# Nanobody variants against a DUF2017 family protein

The target was a DUF2017 family protein from Verrucomicrobiota.

Target sequence: MRLVEAKDGLFVFHLAKRERALLTHVLKMFPVGSGPVAPLSKSGDEQKLAEHERSLEEALAEQRTEHKRLLDAFLGEQGRFAEDKSGFRLRLTTAQMDWLLRVLNEVRVGLWMKLGRPEELAPLVLAGQLDSVVAMEICALFQSRLLAALGGRQE

Starting nanobody: EVQLLESGGGEVQPGGSLRLSCAASGFTVDESWMSWYRQAPGKQREWVSTILLLGTTAYAESVKGRFTISRDNAKNTLYLQMSSLRAEDTAVYYCAKSESLFMGDVTSPDNYDYWGQGTLVTVKP

Predicted starting complex, target first:
Amino acid sequence: MRLVEAKDGLFVFHLAKRERALLTHVLKMFPVGSGPVAPLSKSGDEQKLAEHERSLEEALAEQRTEHKRLLDAFLGEQGRFAEDKSGFRLRLTTAQMDWLLRVLNEVRVGLWMKLGRPEELAPLVLAGQLDSVVAMEICALFQSRLLAALGGRQE
Amino acid sequence: EVQLLESGGGEVQPGGSLRLSCAASGFTVDESWMSWYRQAPGKQREWVSTILLLGTTAYAESVKGRFTISRDNAKNTLYLQMSSLRAEDTAVYYCAKSESLFMGDVTSPDNYDYWGQGTLVTVKP
Repeated sequence: MRLVEAKDGLFVFHLAKRERALLTHVLKMFPVGSGPVAPLSKSGDEQKLAEHERSLEEALAEQRTEHKRLLDAFLGEQGRFAEDKSGFRLRLTTAQMDWLLRVLNEVRVGLWMKLGRPEELAPLVLAGQLDSVVAMEICALFQSRLLAALGGRQE
Repeated sequence: EVQLLESGGGEVQPGGSLRLSCAASGFTVDESWMSWYRQAPGKQREWVSTILLLGTTAYAESVKGRFTISRDNAKNTLYLQMSSLRAEDTAVYYCAKSESLFMGDVTSPDNYDYWGQGTLVTVKP
């Protein structure tokens, strides 16, 4: 993924066919690790506490559903990936870059949590967790490319 | 077209060091993960080491602490730095690449689609 133009709050990247497939793959993993939230309190009225935990879980589920809907619309938008001779052109506004960074981070952190919040990934490569480690690295790669494009921009 | 070309093999005394190189073309080494394998006379190919997309590494137990896998993205080249070499390290060393990043297991030769021709490392008895 290579930045080819940055102008007027619009960033244009070139993606090889394989890079588009990888980006789409990890984005479609969203949401990851959507389990019950930890209890907010260990004291007080258990019925009232259970109602608050259920309400929080419902709010988080609604947020994830909306983010999933927006992601699917983004990926399915006509001309989002404009084909050229060597791959695809991807055009992003600053807001879309910020949004993609959040989605990629949620996928990466969700995978990290499912793997047990490891301090290092190397031991997991041989422990039957290779594909999750690879997916985390793919997310981090795309985050790095988007951040580099934002950090190289001058006003 | 994907091509892999190993170099840097040779004869060394026990305890010596060598650095193997694998020059890649037809793809970039920072868009793939790659592995080193070796094949001793009369034995099957054996997984040695893997480097993943962002530099996560894994090693066979027999080489851990003695071998270091690395890459140079500017030269599009994979390396294997070998130190504390032993007679049992004598083998032809291969670099390998898969078309898929989601292969499940780095230690199976059947998961690799492209192989170099190999470079011979001989550790004298």

The target's site was helical, with hydrophobic residues such as Leu22, Val125, Leu130, Val134 and Ile138 alongside charged Arg18, Glu19, Asp131 and Glu137. Residues are numbered sequentially along each chain, without an antibody scheme. All structures and binding changes came from a structure prediction model's assessment of each interface, not from measurement. Each variant was built on and compared with the current lead, initially the starting nanobody.

## F102M

Methionine replaced CDR3's Phe102, whose ring lay against target His25, Asp131, Val134, Ala135 and Ile138. Predicted binding was greatly reduced. The variant could not be placed reliably, perhaps because a thin, flexible side chain substituted poorly for the broad ring.

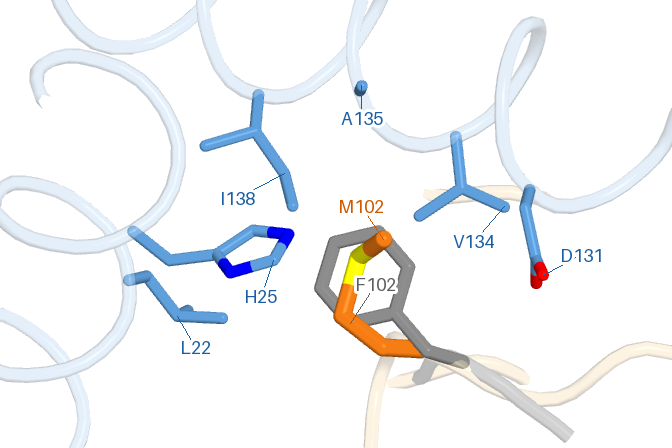
F102M, with the old side chain gray, the new one orange, and target residues including His25, Val134 and Ile138 blue. Each close-up shows one of several predicted models, with close polar atoms joined by dashes; a bond that most other predictions lack is treated as absent in the text.

## T56S/L101I

Two conservative mutations altered CDR2's Thr56, which touched target Leu121 and Ala122 and hydrogen-bonded to Glu137, and CDR3's Leu101, which met target Arg18, Leu22 and Ile138. The modelled interaction got much weaker. No dependable complex emerged, and either the lost methyl group or the shifted branch could have been responsible.

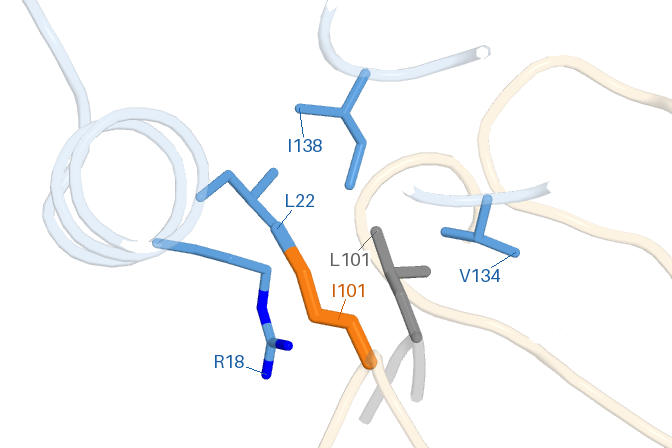
L101I beside target Arg18, Leu22 and Ile138.

## L53K/F102R

Positive charges replaced binder Phe102, near target His25 and Asp131, and CDR2's Leu53, which touched target Ile138 and made a backbone hydrogen bond to Glu137. The pair was predicted to be strongly deleterious. The binding geometry became uncertain, and the two mutations' effects could not be separated.

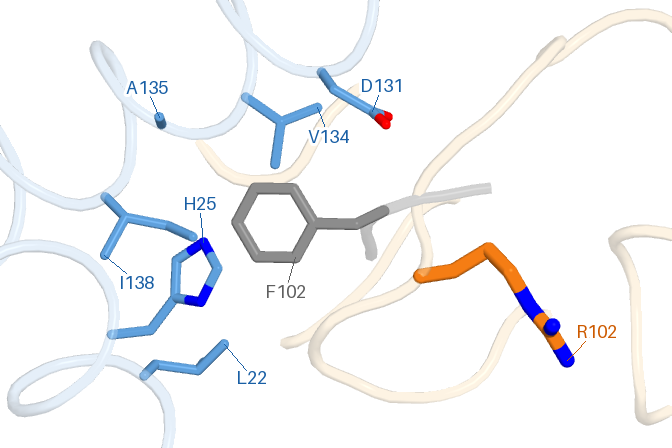
F102R laid onto the lead's pose, near target His25, Asp131 and Ile138.

## L53W/E99Y

Aromatics replaced binder Leu53, beside target Glu137 and Ile138, and CDR3's Glu99, which had a backbone hydrogen bond to target Arg18. This variant was a far poorer predicted binder. It found no reliable placement, possibly because added bulk disturbed one or both loops.

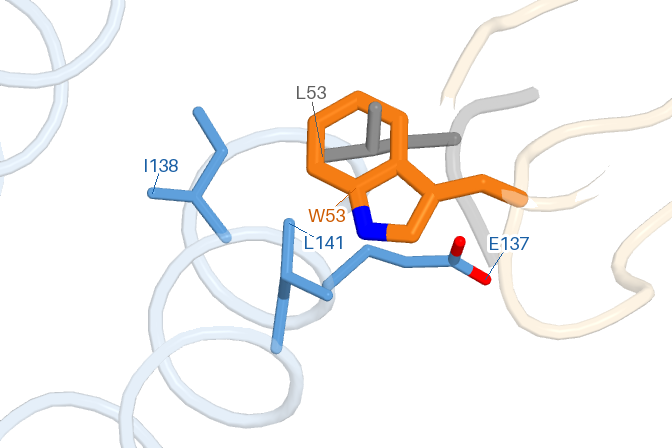
L53W with target Glu137, Ile138 and Leu141.

## L52G

This mutation removed the side chain of CDR2's Leu52, which rested against target Leu130 and Glu137. Predicted binding was much weaker. The complex was poorly defined, plausibly because glycine both left a gap and loosened the loop.

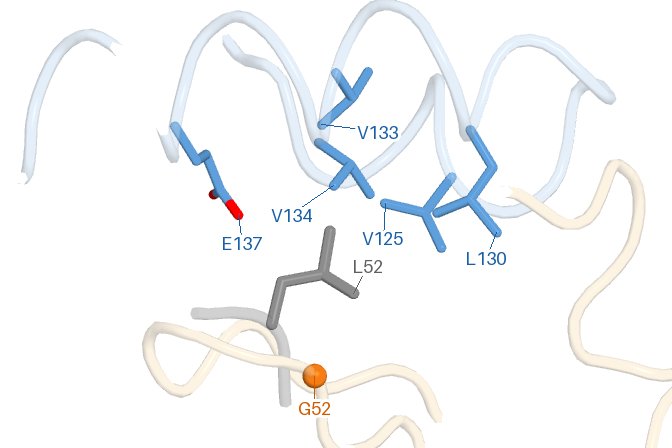
L52G near target Leu130, Val134 and Glu137.

## S100Y

CDR3's Ser100, which had no consistent target contact, became tyrosine. Predicted binding was sharply reduced, and the nanobody's position became uncertain. Direct contacts did not explain this, although a large ring may have distorted the loop.

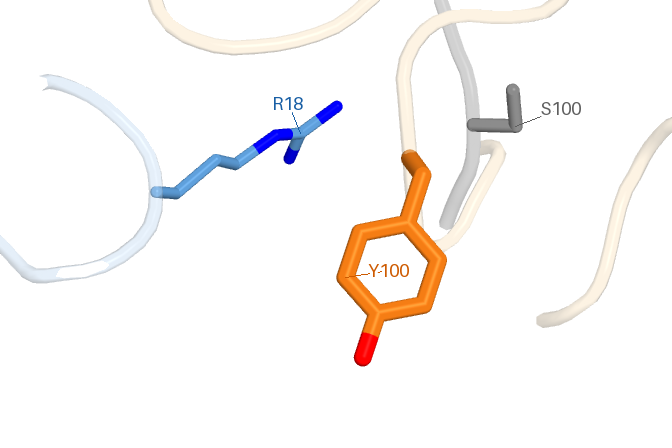
S100Y superimposed on the lead's pose, with target Arg18.

## T56Y/G104F

Rings were introduced at binder Thr56, beside target Leu121, Ala122 and Glu137, and at CDR3's Gly104, whose backbone hydrogen-bonded to target Asp131. The modelled interaction got far weaker. No trustworthy arrangement remained, and crowding at either position was a possible cause.

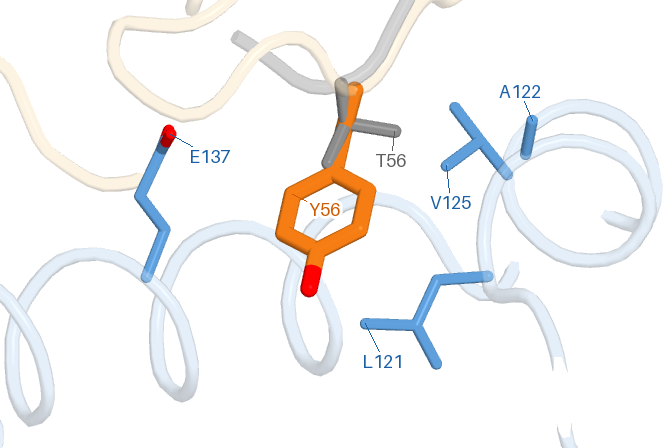
T56Y among target Leu121, Ala122, Val125 and Glu137.

## G104N

Binder Gly104, the backbone partner of target Asp131, was mutated alone to asparagine. Predicted binding was reduced. Asn104 lost the hydrogen bond and only grazed target Leu130, while binder Leu52, Leu101 and Phe102 lost contact with target Leu130, Arg18 and Asp131, respectively. Glycine probably allowed a close approach that a side chain obstructed.

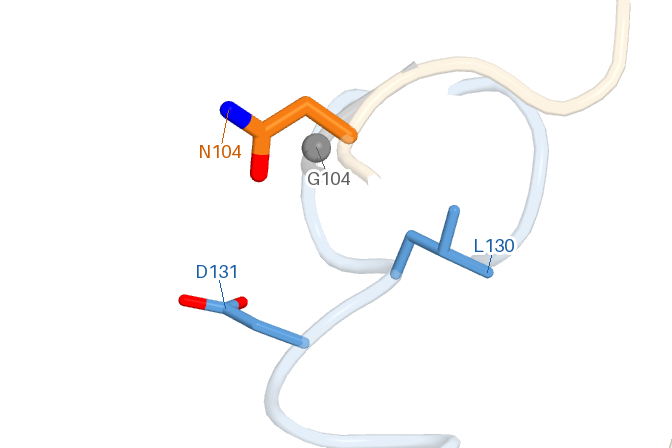
G104N beside target Leu130 and Asp131.

## F102L

Leucine replaced binder Phe102, which spanned target His25 and the helix from Asp131 to Ile138. The variant was a poorer predicted binder. Its contacts could not be assigned with confidence, but hydrophobicity alone seemed insufficient here.

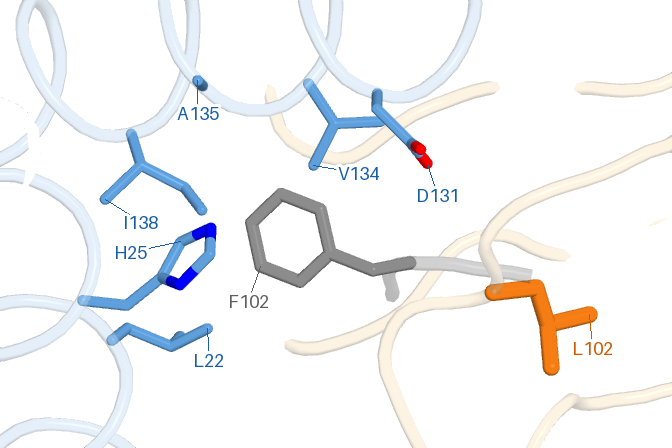
F102L with target His25, Asp131, Val134 and Ile138.

## G104F/V106L

Two CDR3 residues were enlarged: Gly104, hydrogen-bonded to target Asp131, and Val106, lying against target Val125 and Leu130. Together they were predicted to be highly deleterious. No well-defined complex formed, consistent with a need for glycine at 104, though V106L may also have contributed.

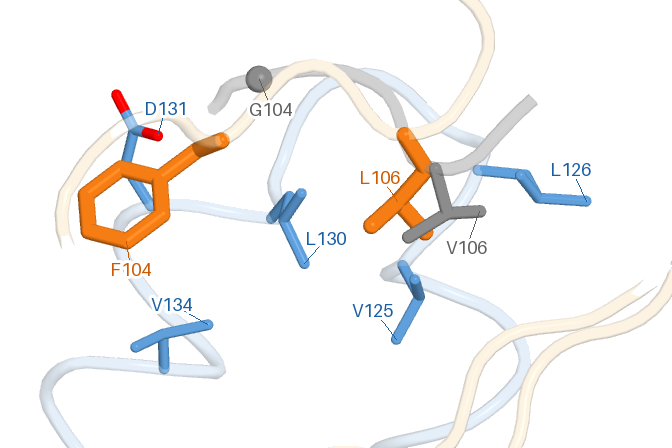
G104F/V106L near target Val125, Leu130 and Asp131.

## S32N

CDR1's Ser32, which only brushed target Arg18, became asparagine. Predicted binding was improved, and this variant became the current lead. Asn32 hydrogen-bonded to that arginine, probably because its longer side chain brought an acceptor within reach of the guanidinium group.

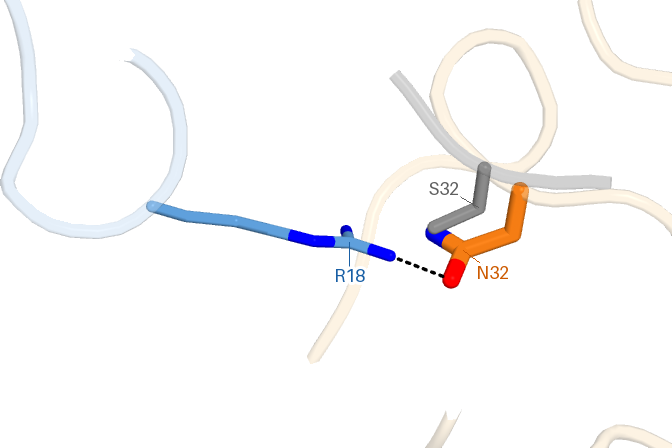
S32N with target Arg18.

## D30S/A58V

CDR1's Asp30, without a steady target partner, became serine, and CDR2's Ala58, touching target Val125, became valine. The modelled interaction got stronger, so both mutations joined S32N in the current lead. Val58 reached target Ala122 as well as Val125, while Ser30 made no lasting contact. Binder Leu52 and Thr56 lost their contacts with target Leu130 and Leu121, respectively. Fuller hydrophobic packing was a plausible explanation, but neither mutation was tested alone.

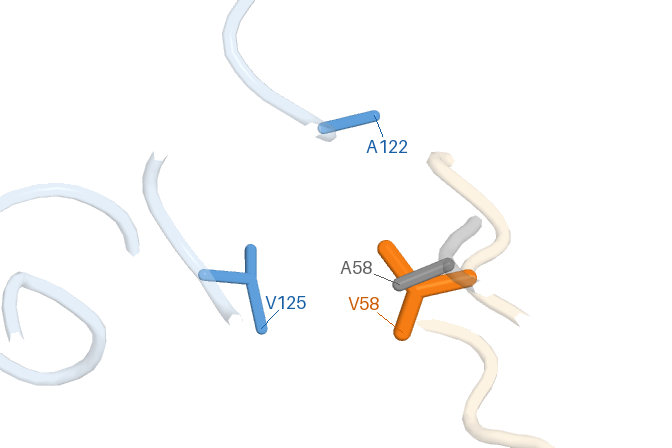
A58V beside target Ala122 and Val125.

## L101G

Glycine replaced binder Leu101, which now lay against target Arg18 and Leu22. Predicted binding was far weaker. The nanobody had no dependable placement, suggesting that leucine's nonpolar bulk helped anchor CDR3.

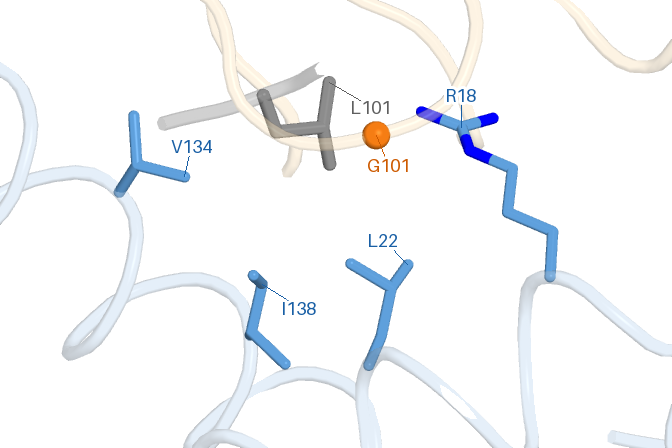
L101G near target Arg18, Leu22 and Ile138.

## G104N on the D30S/S32N/A58V background

Asparagine again replaced binder Gly104, still hydrogen-bonded to target Asp131. Predicted binding was greatly reduced. Asn104 merely skimmed target Leu130 and Asp131, and binder Phe102 gained target Leu22 but lost Asp131, Val134 and Ala135. The added side chain apparently displaced the loop from that helix.

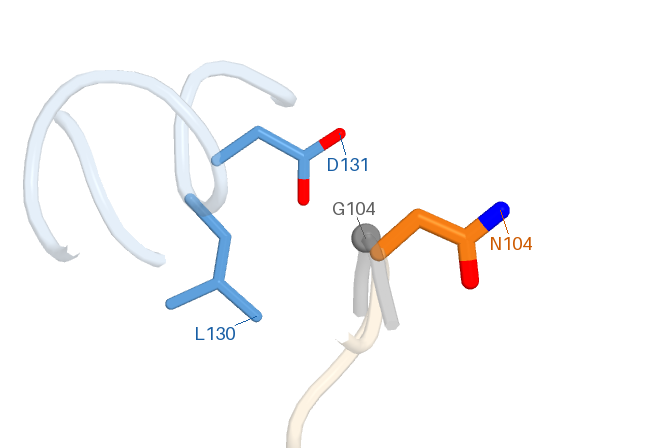
G104N with target Leu130 and Asp131.

## F102R

Binder Phe102, contacting target His25, Asp131, Val134, Ala135 and Ile138, became arginine, this time alone. The mutation was predicted to be neutral and was not carried forward. Arg102 stayed against target His25 and Asp131 and formed a salt bridge with the latter, perhaps offsetting its lost hydrophobic contacts. Elsewhere, binder Glu31 gained contact with target Glu19, and target Arg18 gained contacts with binder Asn32 and Glu99 while losing Leu101.

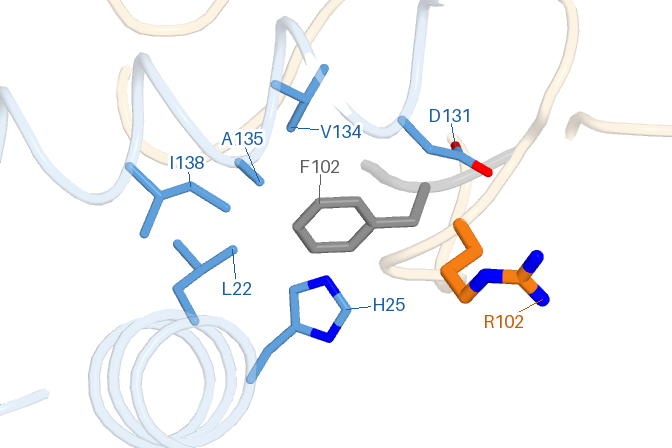
F102R among target His25, Asp131, Val134 and Ile138.

## L101K

Lysine replaced binder Leu101 next to target Arg18 and Leu22. The result was a much poorer predicted binder. Lys101 held no steady contact, and binder Phe102 lost target Asp131, Val134 and Ala135, although CDR2 gained contacts with target Leu126, Ile138 and Ala140. A positive charge probably suited neither the nonpolar patch nor the neighboring arginine.

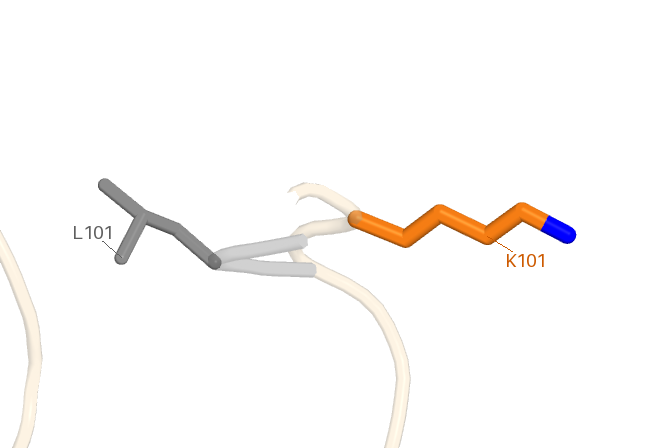
L101K, with the lead laid onto the variant's pose and no target residue near enough to draw.

## E31Y/G104I

Tyrosine replaced CDR1's Glu31, which made a backbone hydrogen bond to target Arg18 and sat near the like-charged Glu19. Isoleucine replaced binder Gly104, the partner of target Asp131. The modelled interaction got much weaker. Tyr31 met target Leu141, Ile104 scarcely reached target Leu130, binder Asn32 lost its bond to target Arg18, and binder Phe102 left target Asp131 and Val134. The CDR3 changes resembled those of G104N, but E31Y could have shared responsibility.

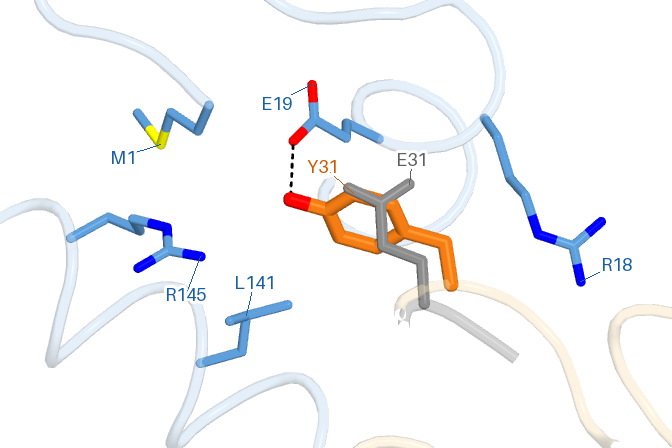
E31Y with target Arg18, Glu19 and Leu141.

## W33L

CDR1's Trp33, resting against target Leu130 and Val134, became leucine. Predicted binding was stronger, and the mutation was kept. Leu33 touched the same residues, so the contacts alone did not explain the gain. The smaller side chain may have fitted that hydrophobic surface more easily.

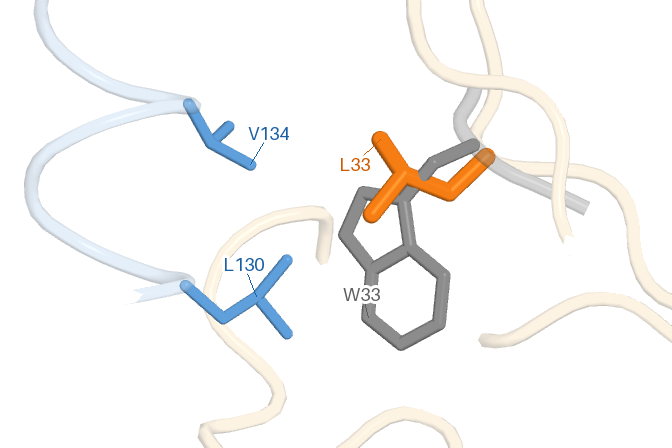
W33L beside target Leu130 and Val134.

## D30S/S32N/W33L/A58V and what the target favors

The best variant overall was D30S/S32N/W33L/A58V, with a confidently modelled interface and far stronger predicted binding than the start.

Final sequence: EVQLLESGGGEVQPGGSLRLSCAASGFTVSENLMSWYRQAPGKQREWVSTILLLGTTVYAESVKGRFTISRDNAKNTLYLQMSSLRAEDTAVYYCAKSESLFMGDVTSPDNYDYWGQGTLVTVKP

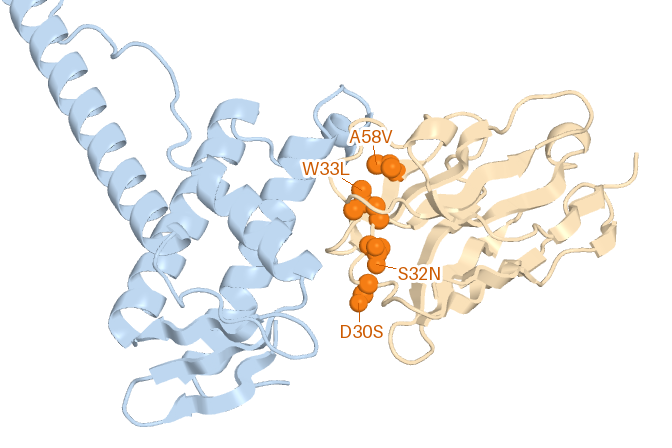
The whole final complex, with the target pale blue, the binder pale orange and the mutated side chains as orange spheres.

In CDR3, the predictions favored Leu101 against target Arg18, Leu22 and Ile138, and Phe102 between target His25 and the helix carrying Val134. Arginine matched that phenylalanine in one background, apparently by trading packing for a salt bridge. The backbones of binder Met103 and Gly104 held target Asp131, and every variant lacking that glycine fared worse.

In CDR1, they favored a hydrogen-bonding asparagine at 32 for target Arg18, and leucine over tryptophan at 33. CDR2 supplied Leu52, backbone hydrogen bonds from Leu53 and Leu54 to target Glu137, and compact Thr56 and Val58 near target Ala122, with the valine supported only alongside D30S. Binder Trp47 and Val106 added hydrophobic contacts with target Leu126 and Leu130, respectively.

The predictions argued against glycine at binder positions 52 or 101, tyrosine at 100, lysine at 101, methionine or leucine at 102, and adding a side chain at 104.